# Engineering a nanobody against a TfoX N-terminal domain

A phenylalanine in a loop, just past a run of lysines and a methionine, marked the site studied on this bacterial TfoX N-terminal domain-containing protein. All structures here were computer models, and all effects on binding were predicted from them rather than measured.

Target sequence: MPYNKEIEDRIDALIRTWPNIDKKKMFGGICYLINGNMCFGIWKDYLIVRASVETTGKKLQEKHVKPFDITGKPMKGWFMVEQEGWRTPEDLGVWLTIGKDFALTLPEK

Starting nanobody: QVQLQESGGGLVQAGGSLRLSCAASGNIDDDYSMGWYRQAPGKEREFVAAILVGDDTFYADSVKGRFTISRDNAKNTVYLQMNSLKPEDTAVYYCASLFRDYWGQGTQVTVSS

Predicted complex (target, then binder):
Amino acid sequence: MPYNKEIEDRIDALIRTWPNIDKKKMFGGICYLINGNMCFGIWKDYLIVRASVETTGKKLQEKHVKPFDITGKPMKGWFMVEQEGWRTPEDLGVWLTIGKDFALTLPEK
Amino acid sequence: QVQLQESGGGLVQAGGSLRLSCAASGNIDDDYSMGWYRQAPGKEREFVAAILVGDDTFYADSVKGRFTISRDNAKNTVYLQMNSLKPEDTAVYYCASLFRDYWGQGTQVTVSS
């Protein structure tokens, strides 16, 4: 598989009761959307998280957080987190909530 | 296996417009994230624009405000509308999948002064 299925299972367990969330496959990944806006996803062994530019800048200073640079350069408002950054369900839930809260600030698509 | 085919390149005068298309075929049942890259003679390939699942878009600073990426999922086709073209936009333009290593063969865009 092009992405880690165990990550998908852990996310799905945590968000089971979240309303208006959709899951879509990508070439090489999984994308989760709330009201049509991507909030987080999975690529390889990374958790991809969307946030404000300000929040992204702060989170990139944390251990295990890397720029999301799939285009060849860092994408503003996006970062990725290594598995060591969300070993517990509680830590994973914090990252997922960051993405959810930002996506809910966006116009519905 | 996915195949990507670019079209719509050509010669255009500075200030003009072109619209590139990238048709995807093959085993493409997944939604996808796609990008446009370009390579001028003697230069490294550079990012131009991308469109993600959910239709969020990103642009290189050099093309922002002039180029627009869009998608028609029913046709499995991604477009690059290029307006206000400049001679420095002259390059071979490639479409590519962002998360996999699938690339088109490229289409030449030449902008004359």

Numbering runs sequentially along each chain, and residues are the nanobody's unless assigned to the target. That phenylalanine, target Phe27, initially touched the nanobody's Val2, Ile28, Tyr32, Ser97 and Arg100. In CDR3, Phe99 lay against a hydrophobic patch including target Trp43 and Phe68, while Asp56 in CDR2 formed salt bridges with target Arg50 and Lys109. Each mutant was built from and compared with the best design so far, called the template.

## Mutant 1

Ile28Phe, Phe99Ile and Arg100Ile together lowered predicted affinity. Positions 28 and 100 both let go of target Phe27, and Ile99 kept target Trp43 but lost Met26, Phe68 and Ile70. Isoleucine probably could not span the patch as the ring had. The starting design remained the template.

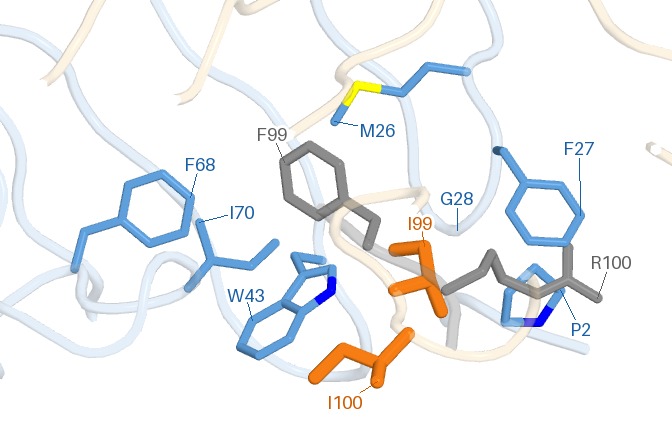
Phe99Ile and Arg100Ile, with old side chains gray, new ones orange, and target residues including Phe27, Trp43 and Phe68 blue. Dashes in these pictures mark polar contacts in a single prediction; a bond that most other predictions lack is treated as absent in the text.

## Mutant 2

With Ala50Ile, Leu98Met and Tyr102Leu, predicted affinity was higher. In CDR3, Leu98 had only grazed target Ile70, whereas Met98 settled against target Met26, Phe68 and Ile70, perhaps because its flexible chain reached farther. Leu102 gained target Phe27, while Ile50 in CDR2 made only slight contact. All three changes entered the template.

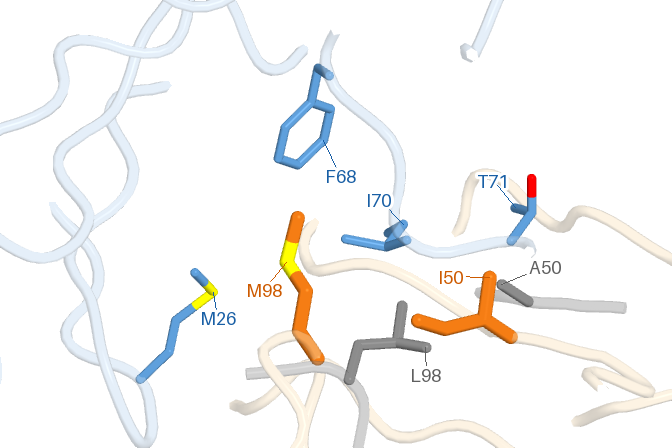
Leu98Met and Ala50Ile with target Met26, Phe68, Ile70 and Thr71.

## Mutant 3

Asp30Trp, Asp31Glu and Ser97Asn gave lower predicted affinity. In CDR1, Trp30 spread over target Lys25, Met26 and Phe27, and Glu31 traded a salt bridge with target Lys24 for backbone hydrogen bonds. Asn97 retained target Phe27, but Met98 lost target Met26 and Phe68. The losses apparently outweighed the gains.

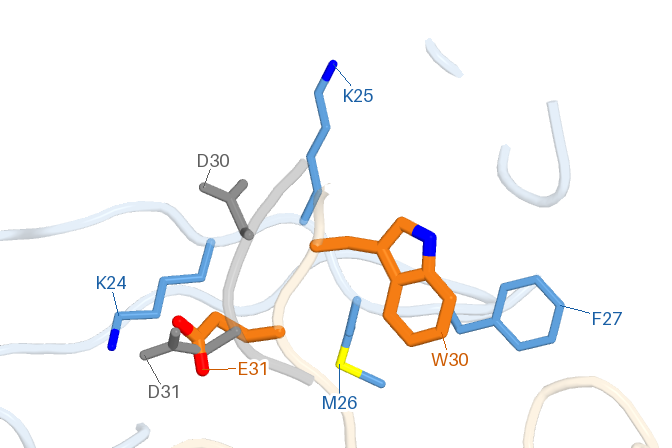
Asp31Glu and Asp30Trp with target Lys24 through Phe27.

## Mutant 4

Asp30Asn alone left predicted affinity about the same. Aspartate had rested on target Lys25, and the neutral amide only brushed that lysine and target Lys24, suggesting that this charge contributed little. The template kept Asp30.

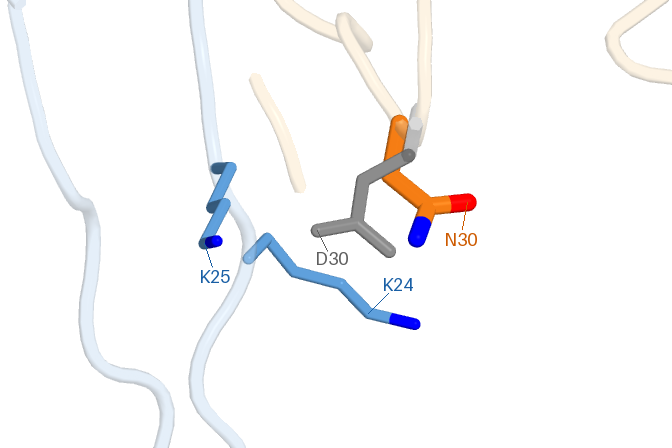
Asp30Asn with target Lys24 and Lys25.

## Mutant 5

Combining Asp30Leu, Ile50Val and Asp56Val made predicted affinity far lower. The nanobody could not be placed reliably, so its new contacts were unknown. Valine could not have replaced the salt bridges from Asp56 to target Arg50 and Lys109, making their loss one plausible cause.

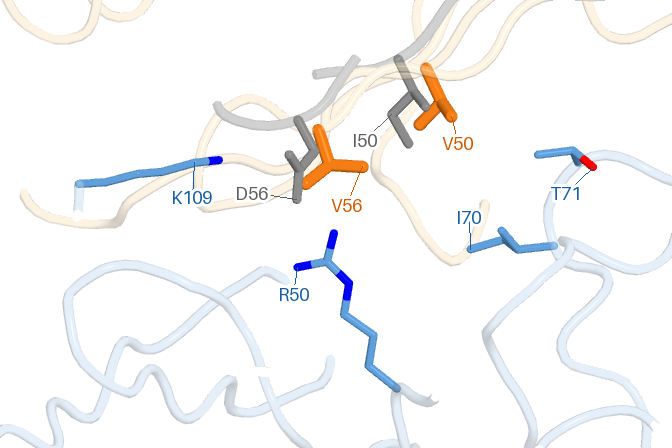
Asp56Val and Ile50Val with target Arg50, Ile70, Thr71 and Lys109.

## Mutant 6

The single change Phe58Tyr raised predicted affinity. This CDR2 ring stayed against target Met75 and gained a hydrogen bond to target Trp78. The added hydroxyl seemingly supplied a polar partner without sacrificing packing, and Tyr58 joined the template.

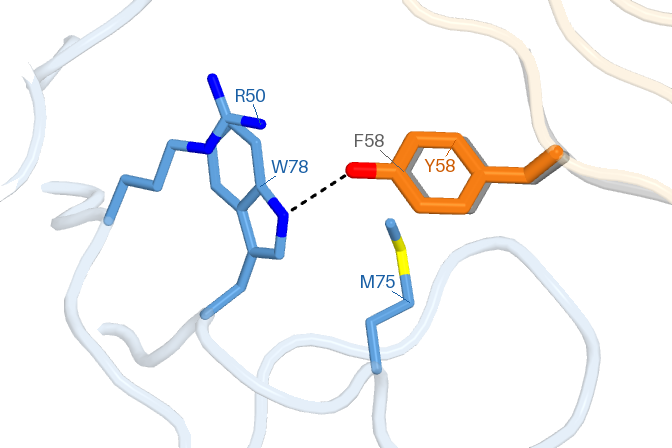
Phe58Tyr with target Arg50, Met75 and Trp78.

## Mutant 7

After Leu52Trp, Val53Phe and Asp56Trp, predicted affinity fell steeply. No dependable model of the complex emerged. In the template, Leu52 had touched target Met38 and Trp78, and Val53 target Lys24, Met26 and Leu33. The bulky rings may have overcrowded CDR2, besides removing the Asp56 charge.

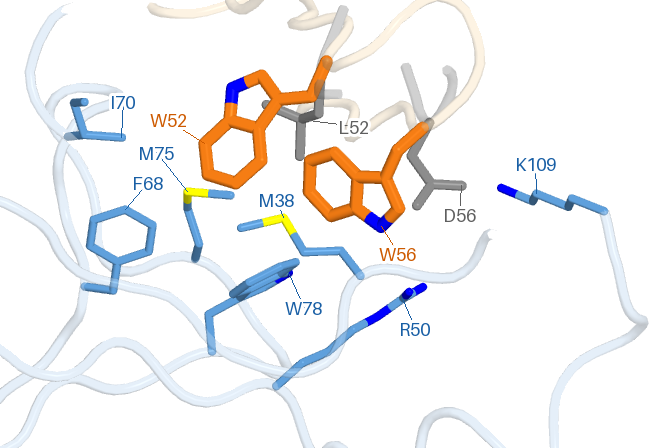
Leu52Trp and Asp56Trp with target residues including Met38, Arg50, Trp78 and Lys109.

## Mutant 8

Asp29Asn, Val53Ile and Phe99Gln produced much lower predicted affinity. Ile53 still found hydrophobic partners, but Asn29 lost target Lys25, and Gln99 held only target Trp43. The nanobody shifted, taking Val2, Tyr32 and Ser97 off target Phe27. A polar amide was probably a poor match for the aromatic patch.

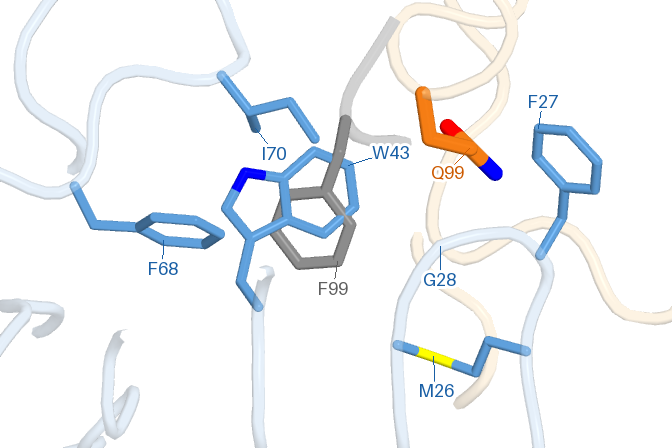
Phe99Gln with target residues including Phe27, Trp43 and Phe68.

## Mutant 9

With Tyr32Met in CDR1, predicted affinity was lower. Methionine touched target Phe27 as tyrosine had, but Met98 lost target Met26 and Phe68, and Arg100 lost a hydrogen bond to the backbone of target Asp69. Although other contacts formed, the ring may have helped to position CDR3.

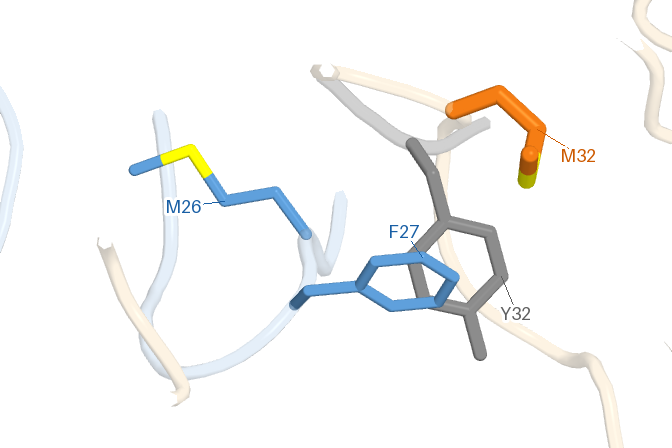
Tyr32Met with target Met26 and Phe27.

## Mutant 10

Val53Pro, Arg100Gln and Asp101Glu yielded higher predicted affinity. Compared with valine, Pro53 gave up target Lys24, kept Met26 and Leu33, and added Cys31 and Met38, a nonpolar surface that plausibly suited its compact ring. Gln100 hydrogen-bonded to the target backbone at Ile70 instead of Asp69. Glu101 exchanged a hydrogen bond with target Trp43 for contact with target Met1, Phe27 and Gly28. Their contributions could not be separated, and all three passed into the template.

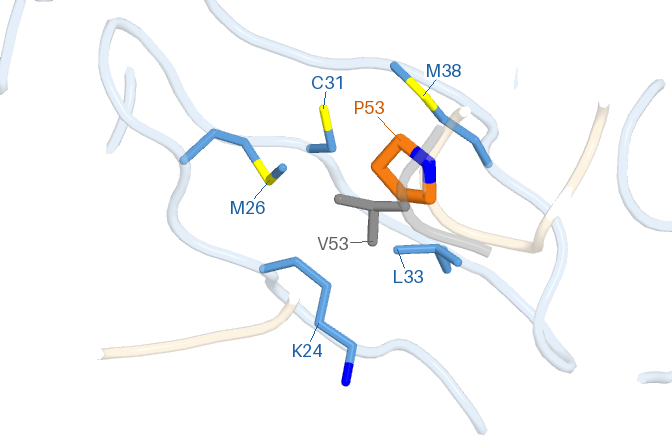
Val53Pro with target Lys24, Met26, Cys31, Leu33 and Met38.

## Mutant 11

Asp29Val, Tyr32Phe and Leu102Tyr left predicted affinity essentially unchanged. Positions 29 and 32, without steady partners in the template, now touched target Phe27, as position 102 still did. However, Pro53 lost target Leu33, and Met98 lost target Cys31 and Met38. Gains and losses may have cancelled, and the template stood.

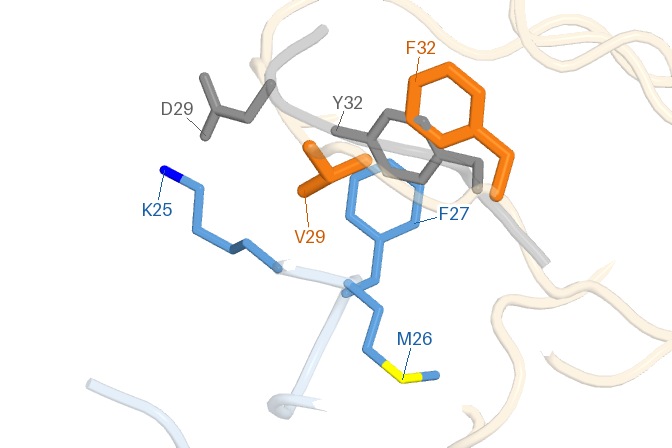
Asp29Val and Tyr32Phe with target Lys25, Met26 and Phe27.

## Mutant 12

On its own, Tyr32Phe made no appreciable difference to predicted affinity and was not adopted. Neither ring contacted the target consistently, so the hydroxyl appeared dispensable. The earlier methionine result suggested that the ring itself mattered more.

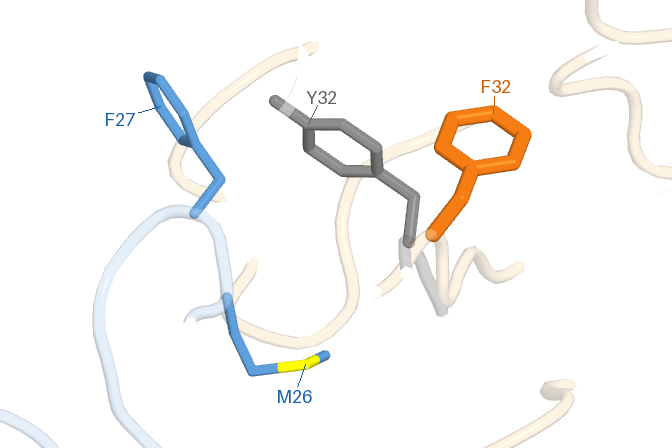
Tyr32Phe with target Met26 and Phe27.

## Mutant 13

With Gly54Pro, Ser97Thr and Phe99His, predicted affinity was far lower. Pro54 lost glycine's backbone hydrogen bond to target Lys109, while Thr97 stayed on target Phe27. Phe99 had reached target Met26, Gly28, Gly29, Cys31, Trp43, Ile48 and Phe68, of which the smaller, more polar histidine kept only Trp43 and Phe68. Either loss could have contributed.

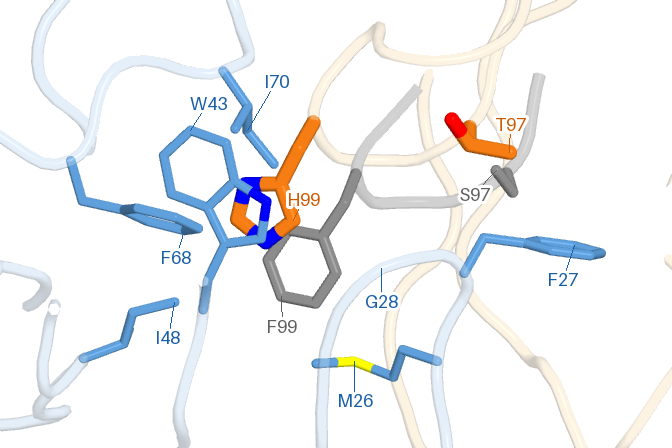
Phe99His and Ser97Thr with target residues including Phe27, Trp43, Ile48 and Phe68.

## Mutant 14

Ile28Val, Asp29Val and Tyr32Phe gave a predicted affinity similar to that of the template, which was retained. Position 28 remained without a steady partner, Val29 gained target Lys25, Met26 and Phe27, and Phe32 also met that target ring. As in mutant 11, contacts lost by Pro53 and Met98 may have offset the extra CDR1 packing.

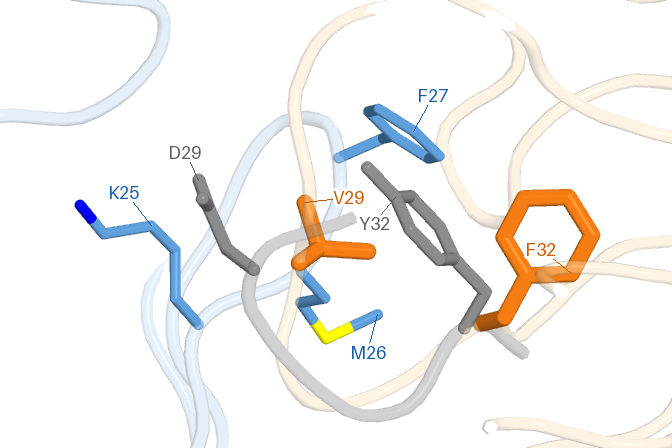
Asp29Val and Tyr32Phe with target Lys25, Met26 and Phe27.

## Mutant 15

Met98Gly lowered predicted affinity. Methionine had nestled against target Cys31, Met38 and Ile70, whereas glycine scarcely reached the last of these. Neighbouring Phe99 also lost target Cys31 and Ile48. The methionine therefore seemed both to fill hydrophobic space and to steady the adjacent ring.

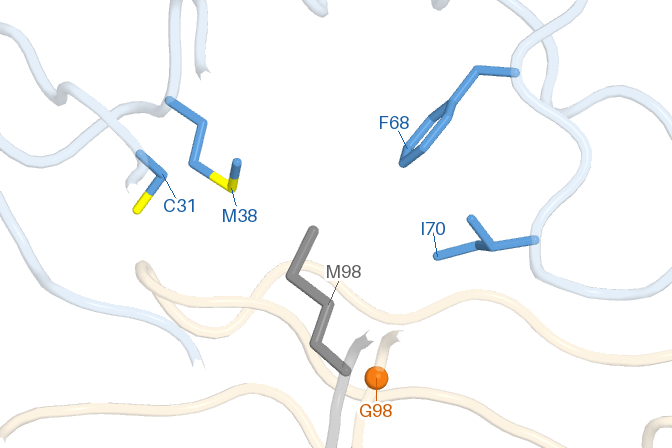
Met98Gly with target Cys31, Met38, Phe68 and Ile70.

## Mutant 16

Asp56Glu, Phe99Val and Gln100Phe sharply reduced predicted affinity. Glu56 preserved the salt bridges to target Arg50 and Lys109, making CDR3 the likelier cause. There Val99 abandoned the hydrophobic patch and merely skimmed target Phe27 and Gly28, while Phe100 lost the hydrogen bond to target Ile70.

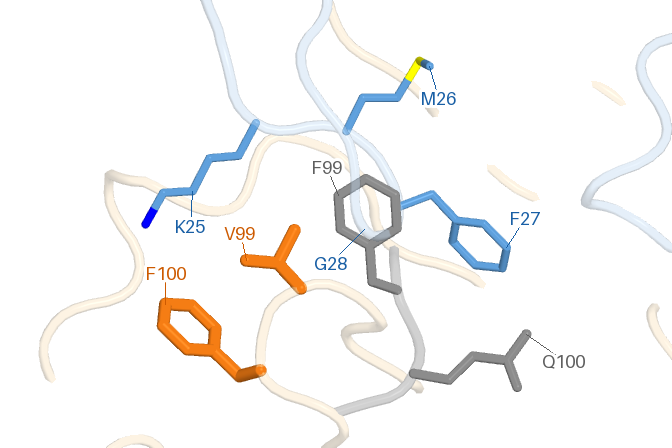
Phe99Val and Gln100Phe with target Lys25 through Gly28, the old nanobody superimposed on the new pose.

## Mutant 17

For Gly54Ala in CDR2, predicted affinity was lower. Alanine kept the backbone hydrogen bond to target Lys109 and added packing there, so its own contacts did not explain the result. Pro53 lost target Leu33 and Met98 lost target Met38, hinting that the loop sat better with glycine's backbone freedom.

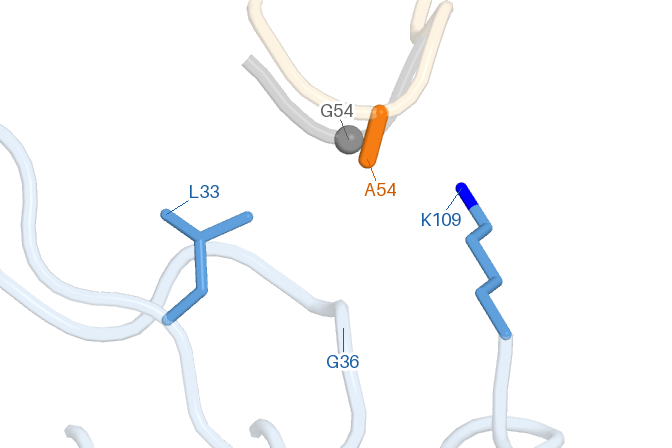
Gly54Ala with target Leu33, Gly36 and Lys109.

## Mutant 18

Pro53Arg, Ser97Gly and Glu101Met led to much lower predicted affinity. Arg53 kept most of proline's partners but brought a positive charge close to target Lys24, probably causing repulsion. Gly97 lost target Phe27 and Met101 lost target Met1, so the penalty may have been shared.

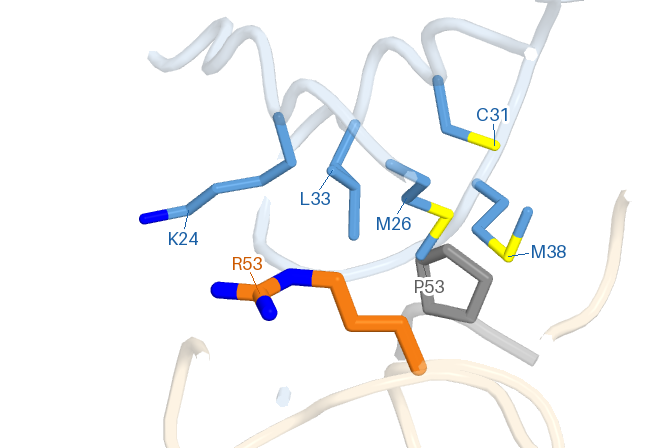
Pro53Arg with target Lys24, Met26, Cys31, Leu33 and Met38.

## What the target wants from a binder

Mutant 10 was the best design, with a confidently modelled interface and far higher predicted affinity than the start. It carried Ala50Ile, Val53Pro, Phe58Tyr, Leu98Met, Arg100Gln, Asp101Glu and Tyr102Leu.

Final sequence: QVQLQESGGGLVQAGGSLRLSCAASGNIDDDYSMGWYRQAPGKEREFVAIILPGDDTYYADSVKGRFTISRDNAKNTVYLQMNSLKPEDTAVYYCASMFQELWGQGTQVTVSS

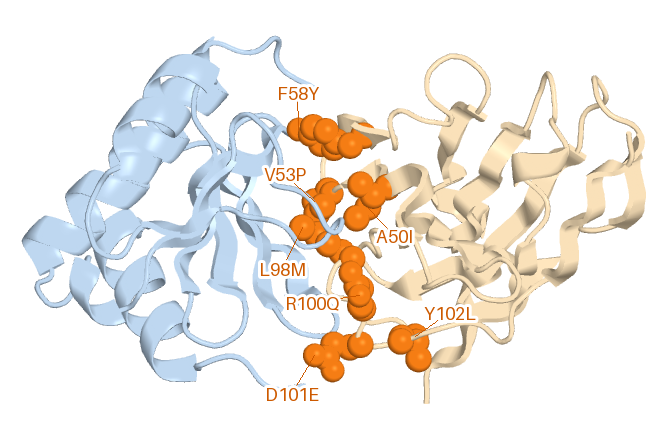
The final complex, with the target pale blue, the nanobody pale orange and side chains that differ from the start as orange spheres.

The predictions favored a hydrophobic centre in CDR3, with Phe99 against target Trp43, Ile48 and Phe68, and a long nonpolar Met98 against target Cys31, Met38 and Ile70. Around it, Val2, Ser97, Glu101 and Leu102 enclosed target Phe27, and Gln100 hydrogen-bonded to the target backbone. In CDR2 they favored a compact nonpolar residue at 53, glycine at 54, an acid at 56 facing target Arg50 and Lys109, and tyrosine at 58 beside target Trp78.

Single changes directly supported Tyr58, Gly54, Met98 and an aromatic ring at 32, while extra hydrophobic contact from CDR1 brought no net predicted gain. Combined changes, whose effects were harder to assign, argued against replacing Phe99 with smaller or polar residues, removing the charge at 56, crowding CDR2 with large rings, or placing a positive charge beside target Lys24.